The target is a sulfotransferase family protein from Gammaproteobacteria.

Target sequence: MKAPRKIFITGLPRTGTTSICQAMLDLGFKVAHTAYSAEARSCAEVIADTPIFCDFEVLSKQYPEAKFVHLTRDSALWLPSIKQLLNRMFKNVTRTDGGFNPTLKRCYQSVFSPLTRDNINSDQFLSSIYQQHYHAVLNCFKEQPNRLLVIDVAQPESFTQLLSFLAIDSAPISGFKQVNIGGKITYWNSIKHINKVDSNLK

Starting antibody Fv, with each chain numbered sequentially: VH: QVQLVQSGAEVKKPGSSVKVSCKASGGDFLIEIYSWVRQAPGQGLEWMGGILPILRKTNYAQKFQGRVTITADESTSTAYMELSSLRSEDTAVYYCARAVIDDVIDGLDVWGQGTTVTVSS VL: QSVLTQPPSVSEAPRQRVTISCSGSSSIMGSYGINWYQQLPGKAPKLLIYYDDERPSGVSDRFSGSKSGTSASLAISGLQSEDEADYYCAAWNFVKIRAVFGGGTQLTVL

The predicted pose of the binder on its target:
């Protein structure tokens, strides 16, 4: 019984992946917030964001014992946040002569399809993508519902639900840290921890 | 072509409980949301609560918190609503309604025929 | 007290156009948009409009919806006697599993 435990975070960007990844570090897991290499995927016990929000169906088959955590967020908070992100990323995610990592470009272009200036500024488009993605996650696990947890990190009961799902009886922390408290943004790269796994690990 | 068929009319005494069933056919019961909405005589629609069966996730309107229990039986594709401590003002038609989680439609798109519950001494 | 406010009744002549309003707080009106339901006498409600202005398959294009700020509207053109019904606006949130209904509007076609 030596297969490494895998936990995948399927939430769309801007649903609190930094908060849950910080909590997983504090719980003693090796965590990659994104994973672009086979080595990063092999080394990390927890992987979130890219490529997980795109590739969860394939990963569910490749890791049949893996558990998945899907992050939700209130649409009134998610819509402005995802618009800001997608507008900032648009040039570098759509160019063919460089920009962002090819895996990141593929995931964003696949999930937010068609990825156009008009669509990334449309509440109806973004809400449709959110719904489609949530449905795909639920459908992926309907025959194995015990592999899936769905939480909103902002809700008070969510951390207890995570511990129960992972069968953790005691933890060194009591809740998710609010990474954007008072308008202050905590970026993943600013978090220092020995168990962080580099996205491009070789 | 999802259909929702509800259990028959009930006459109840104050202080008792009622449990209404809603059998779904067609559709994907586990990943669809089942809600309960009531309508007292001459009154508007009042949402009571709902369930997403795959997660066993429920939410109840504050007015009914503590008196309503919504459950789902996967093996029979049946949702249930139980309302306890009945009062005369609970006399109403009780509807079940379904929502899909997809990118084509939103809201309560399929409704049962309704179940009349009369609370009288 | 109702979170979504509708006029209790509206009336208009056949073949004319009527508008039914719905207003609420910015937090409720800012969820997944506004749905509209038609309830014919003695019948279960029927979804007419979702996401403020989308129609399900099989709903006539005589029905249209819109939303601006904290106010939403259902418009019915070419009024027919079979349009006499109660009309409800609602806010729906599939993630939270929550609906909030307006008080309803009785439409009379004179």
């Amino acid at each position: 019984m030596k297969a490494p435990r895998k936990i995948f975070i399927t939430g769309l960007p801007r649903t609190g992946t930094t908060s849950i990844c910080q909590a997983m570090l504090d719980l003693g897991f090796k965590v990659a917030h994104t994973a672009y290499s086979a080595e990063a995927r092999s080394c990390a016990e927890v992987i979130a964001d890219t490529p997980i929000f795109c590739d969860f169906e394939v990963l569910s088959k490749q890791y049949p014992e893996a558990k998945f955590v899907h992050l939700t967020r209130d649409s009134a908070l998610w819509l402005p946040s995802i618009k800001q992100l997608l507008n900032r990323m648009f040039k570098n995610v759509t160019r063919t002569d460089g920009g962002f990592n090819p895996t990141l470009k593929r995931c964003y272009q696949s999930v937010f399809s068609p990825l156009t200036r008009d669509n990334i500024n449309s509440d109806q488009f973004l809400s449709s993508i959110y719904q489609q993605h949530y449905h795909a996650v639920l459908n992926c696990f309907k025959e194995q519902p015990n592999r899936l947890l769905v939480i909103d990190v902002a809700q008070p009961e969510s951390f207890t639900q995570l511990l129960s799902f992972l069968a953790i009886d005691s933890a060194p922390i009591s809740g998710f840290k609010q990474v954007n408290i008072g308008g202050k943004i905590t970026y993943w790269n600013s978090i220092k921890h020995i168990n962080k796994v580099d996205s491009n690990l070789k | 072509q999802v259909q929702l068929v509800q259990s028959g009319a009930e006459v109840k005494k104050p202080g008792s409980s009622v449990k209404v069933s809603c059998k779904a056919s067609g559709g994907d019961f586990l990943i669809e949301i089942y809600s309960w909405v009531r309508q007292a005589p001459g009154q508007g629609l009042e949402w009571m609560g709902g369930i997403l069966p795959i997660l066993r996730k429920t939410n109840y309107a504050q007015k009914f918190q503590g008196r309503v229990t919504i459950t789902a039986d996967e093996s029979t594709s049946t949702a249930y609503m139980e309302l306890s401590s009945l009062r005369s003002e609970d006399t109403a038609v009780y509807y079940c309604a379904r929502a899909v989680i997809d990118d084509v439609i939103d809201g309560l798109d399929v409704w049962g025929q309704g179940t009349t519950v009369t609370v009288s001494s | 007290q109702s979170v979504l406010t509708q006029p209790p009744s509206v009336s208009e002549a056949p073949r004319q156009r009527v508008t039914i309003s719905c207003s609420g707080s910015s937090s409720i009106m800012g969820s997944y948009g506004i749905n509209w339901y038609q309830q014919l006498p003695g019948k279960a409600p029927k979804l007419l409009i979702y996401y403020d202005d989308e129609r399900p398959s099989g709903v006539s294009d005589r029905f249209s919806g819109s939303k601006s700020g904290t106010s939403a509207s259902l418009a019915i053109s070419g009024l027919q006697s079979e349009d006499e019904a109660d009309y409800y606006c609602a806010a729906w949130n599939f993630v939270k599993i929550r609906a909030v209904f307006g008080g309803g509007t009785q439409l009379t076609v004179l």

Every structure and outcome here is a model's prediction, not an experimental measurement.

If heavy-chain I101R + light-chain F94L is introduced, the predicted verdict for binding is severe impairment. In the starting design, our first template, Ile101 in CDR-H3 lies against target Tyr134 and His135, while Phe94 in CDR-L3 meets target Tyr130, Gln131 and Tyr134. The candidate cannot be placed on the target with confidence. A charge at a hydrophobic contact and the loss of an aromatic ring could each be costly, but we cannot separate them here. Neither edit is kept.

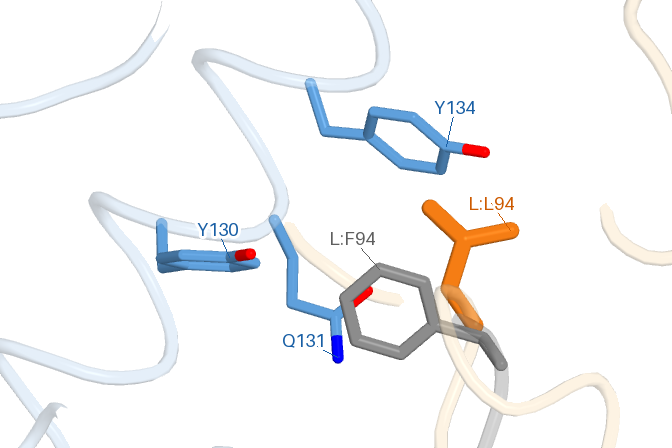
Light-chain F94L is shown near target Tyr130, Gln131 and Tyr134, with the old side chain gray, the new one orange and the target's residues blue. Here and below, any dashes link polar atoms that lie close in one sampled model; some don't hold up in repeat predictions, and the text doesn't count them.

When you put light-chain V95L into the binder, predicted affinity rises. Valine and leucine at this CDR-L3 position both touch target Thr72, Tyr130 and Tyr134, so the extra carbon probably fills the same space more snugly. The gain comes even though heavy-chain Ile54 leaves target Pro145 and heavy-chain Asp106 loses its hydrogen bond to target Gln131. This candidate becomes the template.

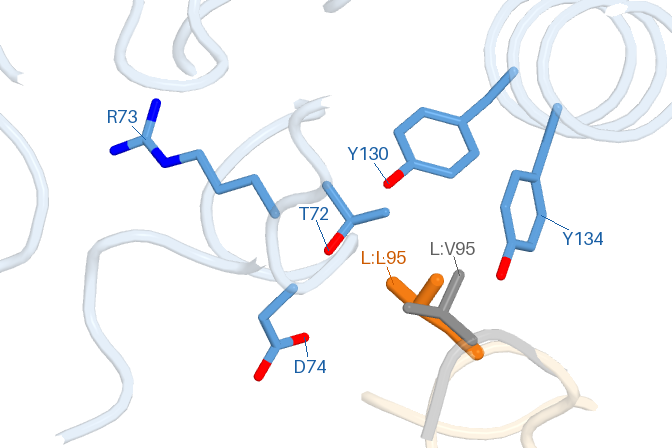
Light-chain V95L is shown with target Thr72, Arg73, Asp74, Tyr130 and Tyr134.

The expectation is that heavy-chain I31L leaves binding about unchanged. This CDR-H1 residue rests on target Leu138 and Asn139 both before and after. The two isomers have the same size and similar hydrophobicity, and the site seems indifferent to where the side chain branches. The template keeps Ile31.

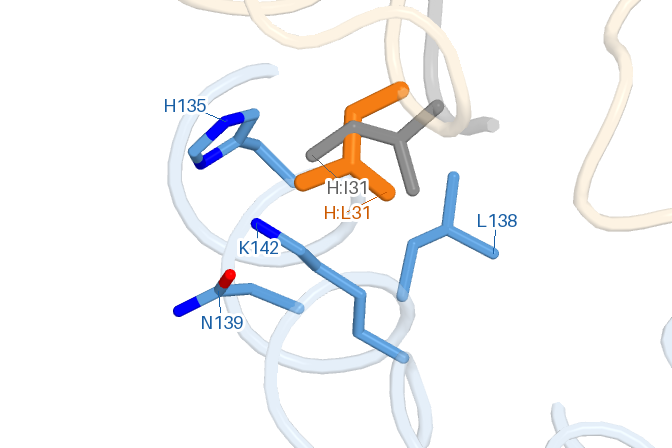
Heavy-chain I31L is shown with target His135, Leu138, Asn139 and Lys142.

With light-chain F94L in place, this time alone, the binder is predicted to underperform the template. Leucine still reaches target Gln131 and Tyr134 but no longer Tyr130, and heavy-chain Asp103 loses its hold on target Ser128. A broad aromatic ring apparently spans this stretch of helix better than a smaller aliphatic group. The drop is milder than in the first candidate, which suggests that Arg101 added harm there, although the templates differ. Phe94 stays.

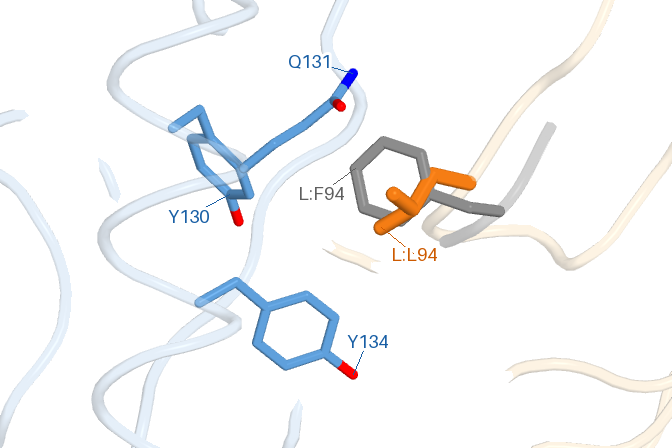
Light-chain F94L is shown against target Tyr130, Gln131 and Tyr134.

The heavy-chain L30F + light-chain L95G candidate looks, in prediction, like a large step backward. In the template, Leu30 of CDR-H1 only grazes target Lys142, whereas Leu95 nestles against target Thr72, Tyr130 and Tyr134. No reliable binding arrangement emerges for the candidate. Glycine removes a whole side chain and loosens the backbone, making it the likelier culprit, though the pair cannot establish that. Both edits are dropped.

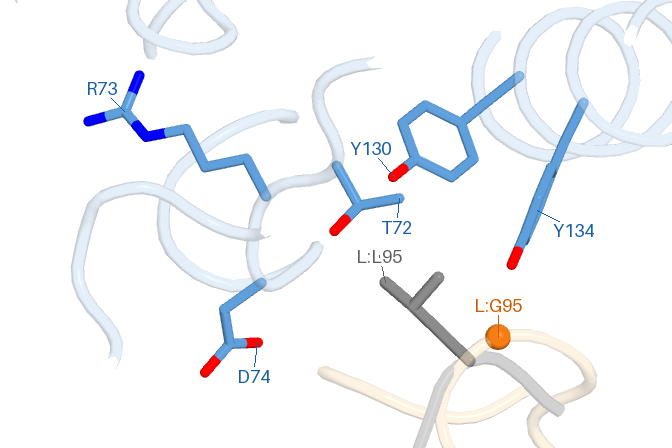
Light-chain L95G is shown with target Thr72, Arg73, Asp74, Tyr130 and Tyr134.

If heavy-chain D102K + D103S is introduced, the computed verdict is improvement. At position 102 in CDR-H3, aspartate hardly reaches target Gln131 and His135; lysine lies along His135 and hydrogen-bonds to Gln131 through its backbone. Next door, serine gives up the hydrogen bonds that Asp103 makes to target Ser128 and Gln132, but still touches Gln132. The reach of lysine may help, as may shedding carboxylates that are costly to strip of water. Credit belongs to the pair, and both edits enter the template.

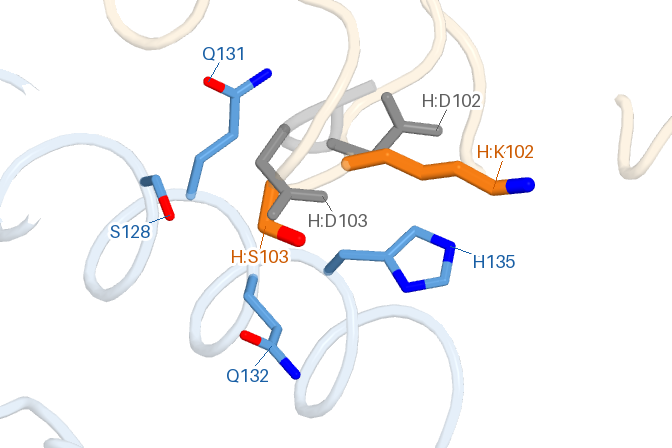
Heavy-chain D102K + D103S is shown with target Ser128, Gln131, Gln132 and His135.

When you put heavy-chain I31Y + I101L into the binder, modelled affinity falls sharply. Leu101 keeps the contacts of isoleucine with target Tyr134 and His135. Tyr31 keeps target His135, Leu138 and Asn139, but not Lys142, which Ile31 touches in this template. That target lysine also loses its salt bridge with heavy-chain Asp28 and its contact with heavy-chain Leu30. The bulky ring may be prying CDR-H1 away, though two residues have changed at once. The template is unchanged.

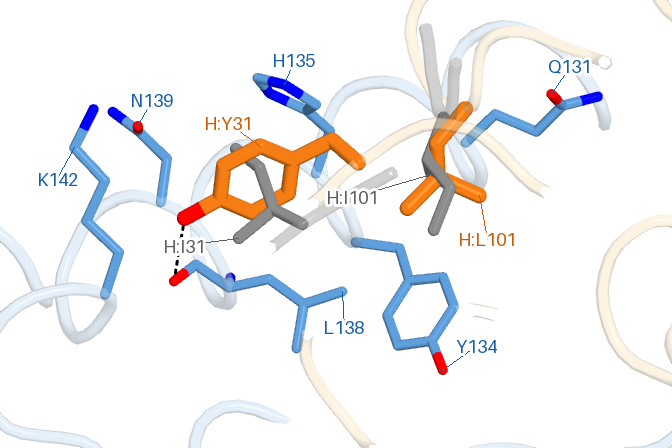
Heavy-chain I31Y + I101L is shown with target Gln131, Tyr134, His135, Leu138, Asn139 and Lys142.

The prediction is that heavy-chain I101L alone strengthens binding. Leucine retains target Tyr134 and His135, and the backbones of heavy-chain Leu101 and Val100 now hydrogen-bond to target Gln131. Heavy-chain Leu52 also gains contact with target Tyr134, and light-chain Tyr51 with target Asp123. Moving the branch away from the backbone plausibly lets CDR-H3 settle more closely on the helix. The comparison also assigns the previous candidate's loss to Tyr31. Leu101 joins the template.

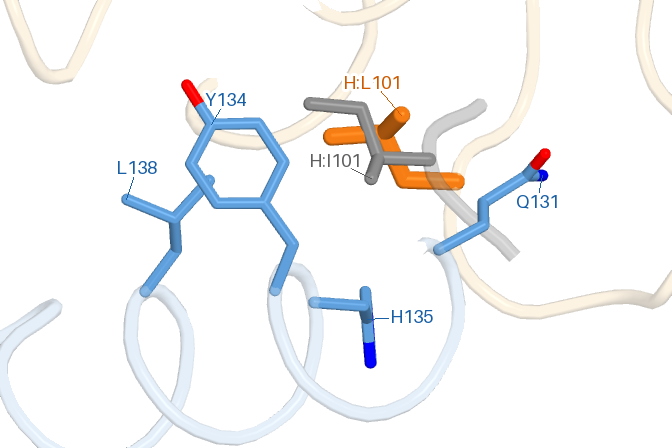
Heavy-chain I101L is shown with target Gln131, Tyr134, His135 and Leu138.

With heavy-chain K102Y in place, the binder is expected to fall far short of the template. Tyrosine touches target His135 just as lysine does, but the backbone hydrogen bond from heavy-chain Leu101 to target Gln131 disappears. Heavy-chain Leu30 and Leu52 also lose target Lys142 and Tyr134, respectively. A stiff ring may disturb the loop where a flexible chain fits, and the lost positive charge may matter too. Lys102 stays.

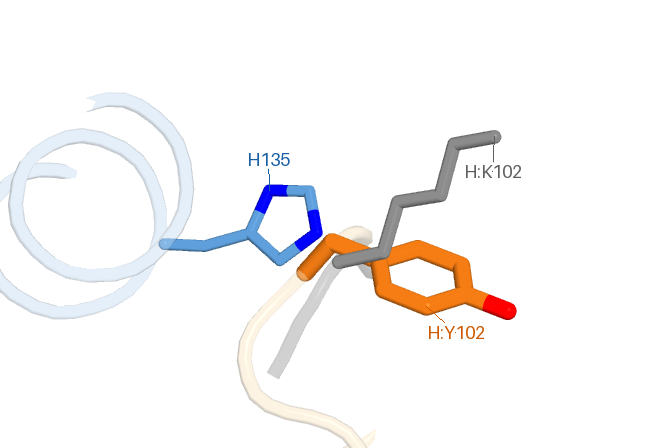
Heavy-chain K102Y is shown beside target His135.

The light-chain L95A candidate looks like a major setback for predicted binding. Alanine still touches target Tyr134 and gains a backbone hydrogen bond to target Gln131, but it loses Thr72 and Tyr130, and the binder shifts on the target. Position 95 thus appears to be a hydrophobic anchor: leucine does better than valine and far better than alanine, consistent with the earlier glycine-containing candidate. Leu95 is retained.

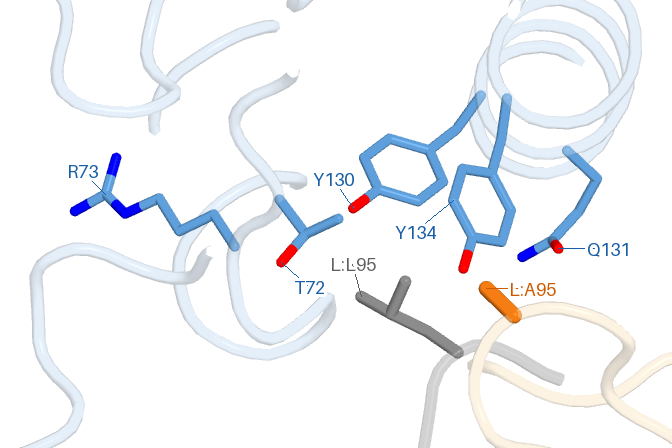
Light-chain L95A is shown with target Thr72, Arg73, Tyr130, Gln131 and Tyr134.

If light-chain S31I is introduced, the modelled verdict is essentially no change. Both side chains at this CDR-L1 position touch target Ala76, so the added bulk finds no new partner. Elsewhere, light-chain Tyr51 and Glu54 gain hydrogen bonds to target Ser127 and Gln124, respectively, while Tyr51 leaves target Asp123. These exchanges bring no evident net benefit, and the template keeps Ser31.

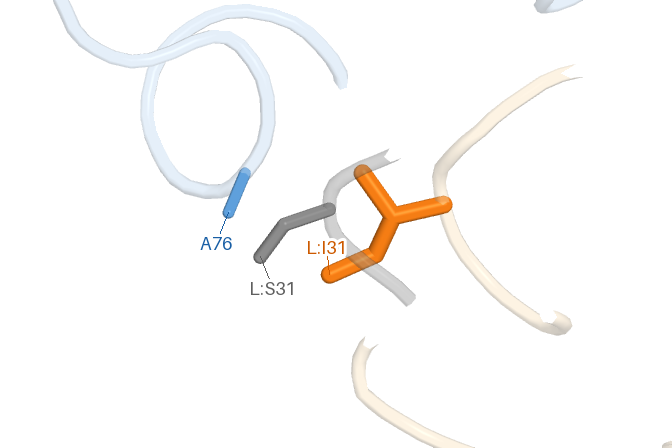
Light-chain S31I is shown beside target Ala76.

When you put heavy-chain L55F + I105R into the binder, computed affinity falls. In CDR-H2, Phe55 keeps target Leu138 and Val150 and adds Leu148, but heavy-chain Leu52 and Ile54 lose target Tyr134 and Leu138, respectively. In CDR-H3, the backbone hydrogen bond from Ile105 to target Gln131 gives way to a faint contact from arginine. The ring may crowd its neighbours, or the arginine may unsettle its loop; we cannot tell which. Neither is carried forward.

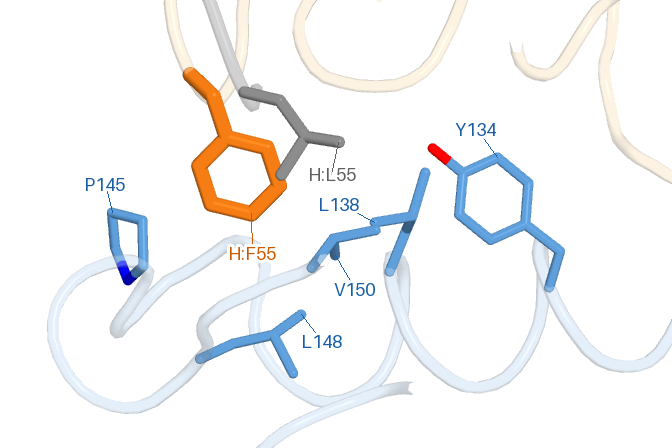
Heavy-chain L55F is shown with target Tyr134, Leu138, Pro145, Leu148 and Val150.

The expectation is that heavy-chain L30F, taken alone, leaves binding roughly where it is. Phenylalanine keeps the contact that leucine makes with target Lys142 and extends to Pro145, while heavy-chain Ile31 loses target His135. This position seems to have room for a ring without profiting from it. That points further to Gly95 as the trouble in the earlier pair, albeit on a different template. Leu30 remains.

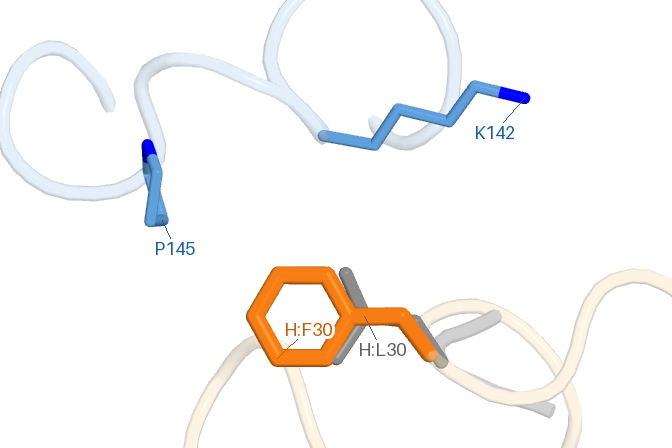
Heavy-chain L30F is shown with target Lys142 and Pro145.

With heavy-chain L101T in place, the binder is predicted to trail the template. Threonine keeps the backbone hydrogen bond to target Gln131 and forms a hydrogen bond to His135, but gives up leucine's packing against Tyr134 and His135. The backbones of heavy-chain Val100 and Ser103 also lose their bonds to target Gln131. A small polar group apparently cannot replace hydrophobic cover over these rings, so Leu101 stays.

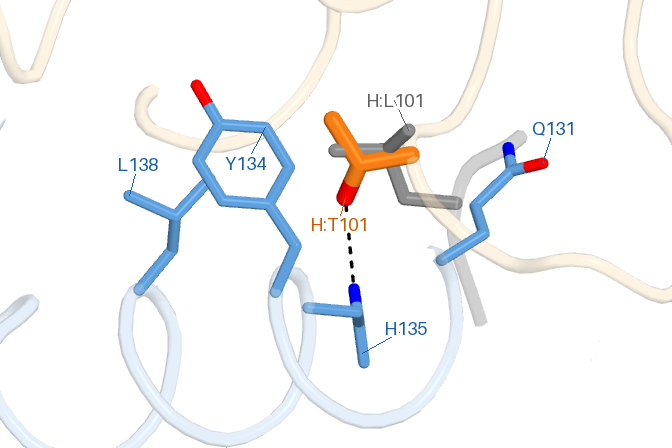
Heavy-chain L101T is shown with target Gln131, Tyr134, His135 and Leu138.

The best design overall carries heavy-chain I101L + D102K + D103S and light-chain V95L. It is predicted to bind far better than the starting design, with a confidently modelled interface.

Final sequence: VH: QVQLVQSGAEVKKPGSSVKVSCKASGGDFLIEIYSWVRQAPGQGLEWMGGILPILRKTNYAQKFQGRVTITADESTSTAYMELSSLRSEDTAVYYCARAVLKSVIDGLDVWGQGTTVTVSS VL: QSVLTQPPSVSEAPRQRVTISCSGSSSIMGSYGINWYQQLPGKAPKLLIYYDDERPSGVSDRFSGSKSGTSASLAISGLQSEDEADYYCAAWNFLKIRAVFGGGTQLTVL

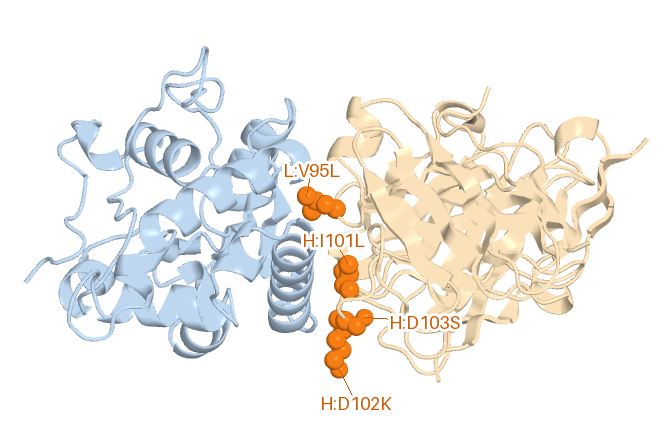
The whole final complex is shown with the target pale blue, the binder pale orange and the side chains that differ from the start as orange spheres.

What the predictions favor for this target is close hydrophobic packing along the helix running through its Tyr130, Tyr134, His135 and Leu138. Light-chain Phe94 and Leu95 cover the tyrosines, with Leu95 also reaching target Thr72, and heavy-chain Leu101 covers target Tyr134 and His135. Target Gln131 is the polar centre, engaged by the backbone of heavy-chain residues 100, 101, 103 and 105. Within that loop, the flexible Lys102 and small Ser103 are together preferred to two aspartates.

Around this core, the favored design keeps aliphatic side chains at heavy-chain 31, 52, 54 and 55 against target Leu138. It also keeps salt bridges from heavy-chain Asp28 to target Lys142 and from light-chain Lys96 to target Asp74, though neither binder residue is edited here. Heavy-chain 30 and light-chain 31 tolerate the larger residues tried but gain nothing from them. The predictions argue against shrinking light-chain 94 or 95, making heavy-chain 101 polar, and putting tyrosine at heavy-chain 31 or 102. An added contact is worth little if it costs the fit of the residues around it.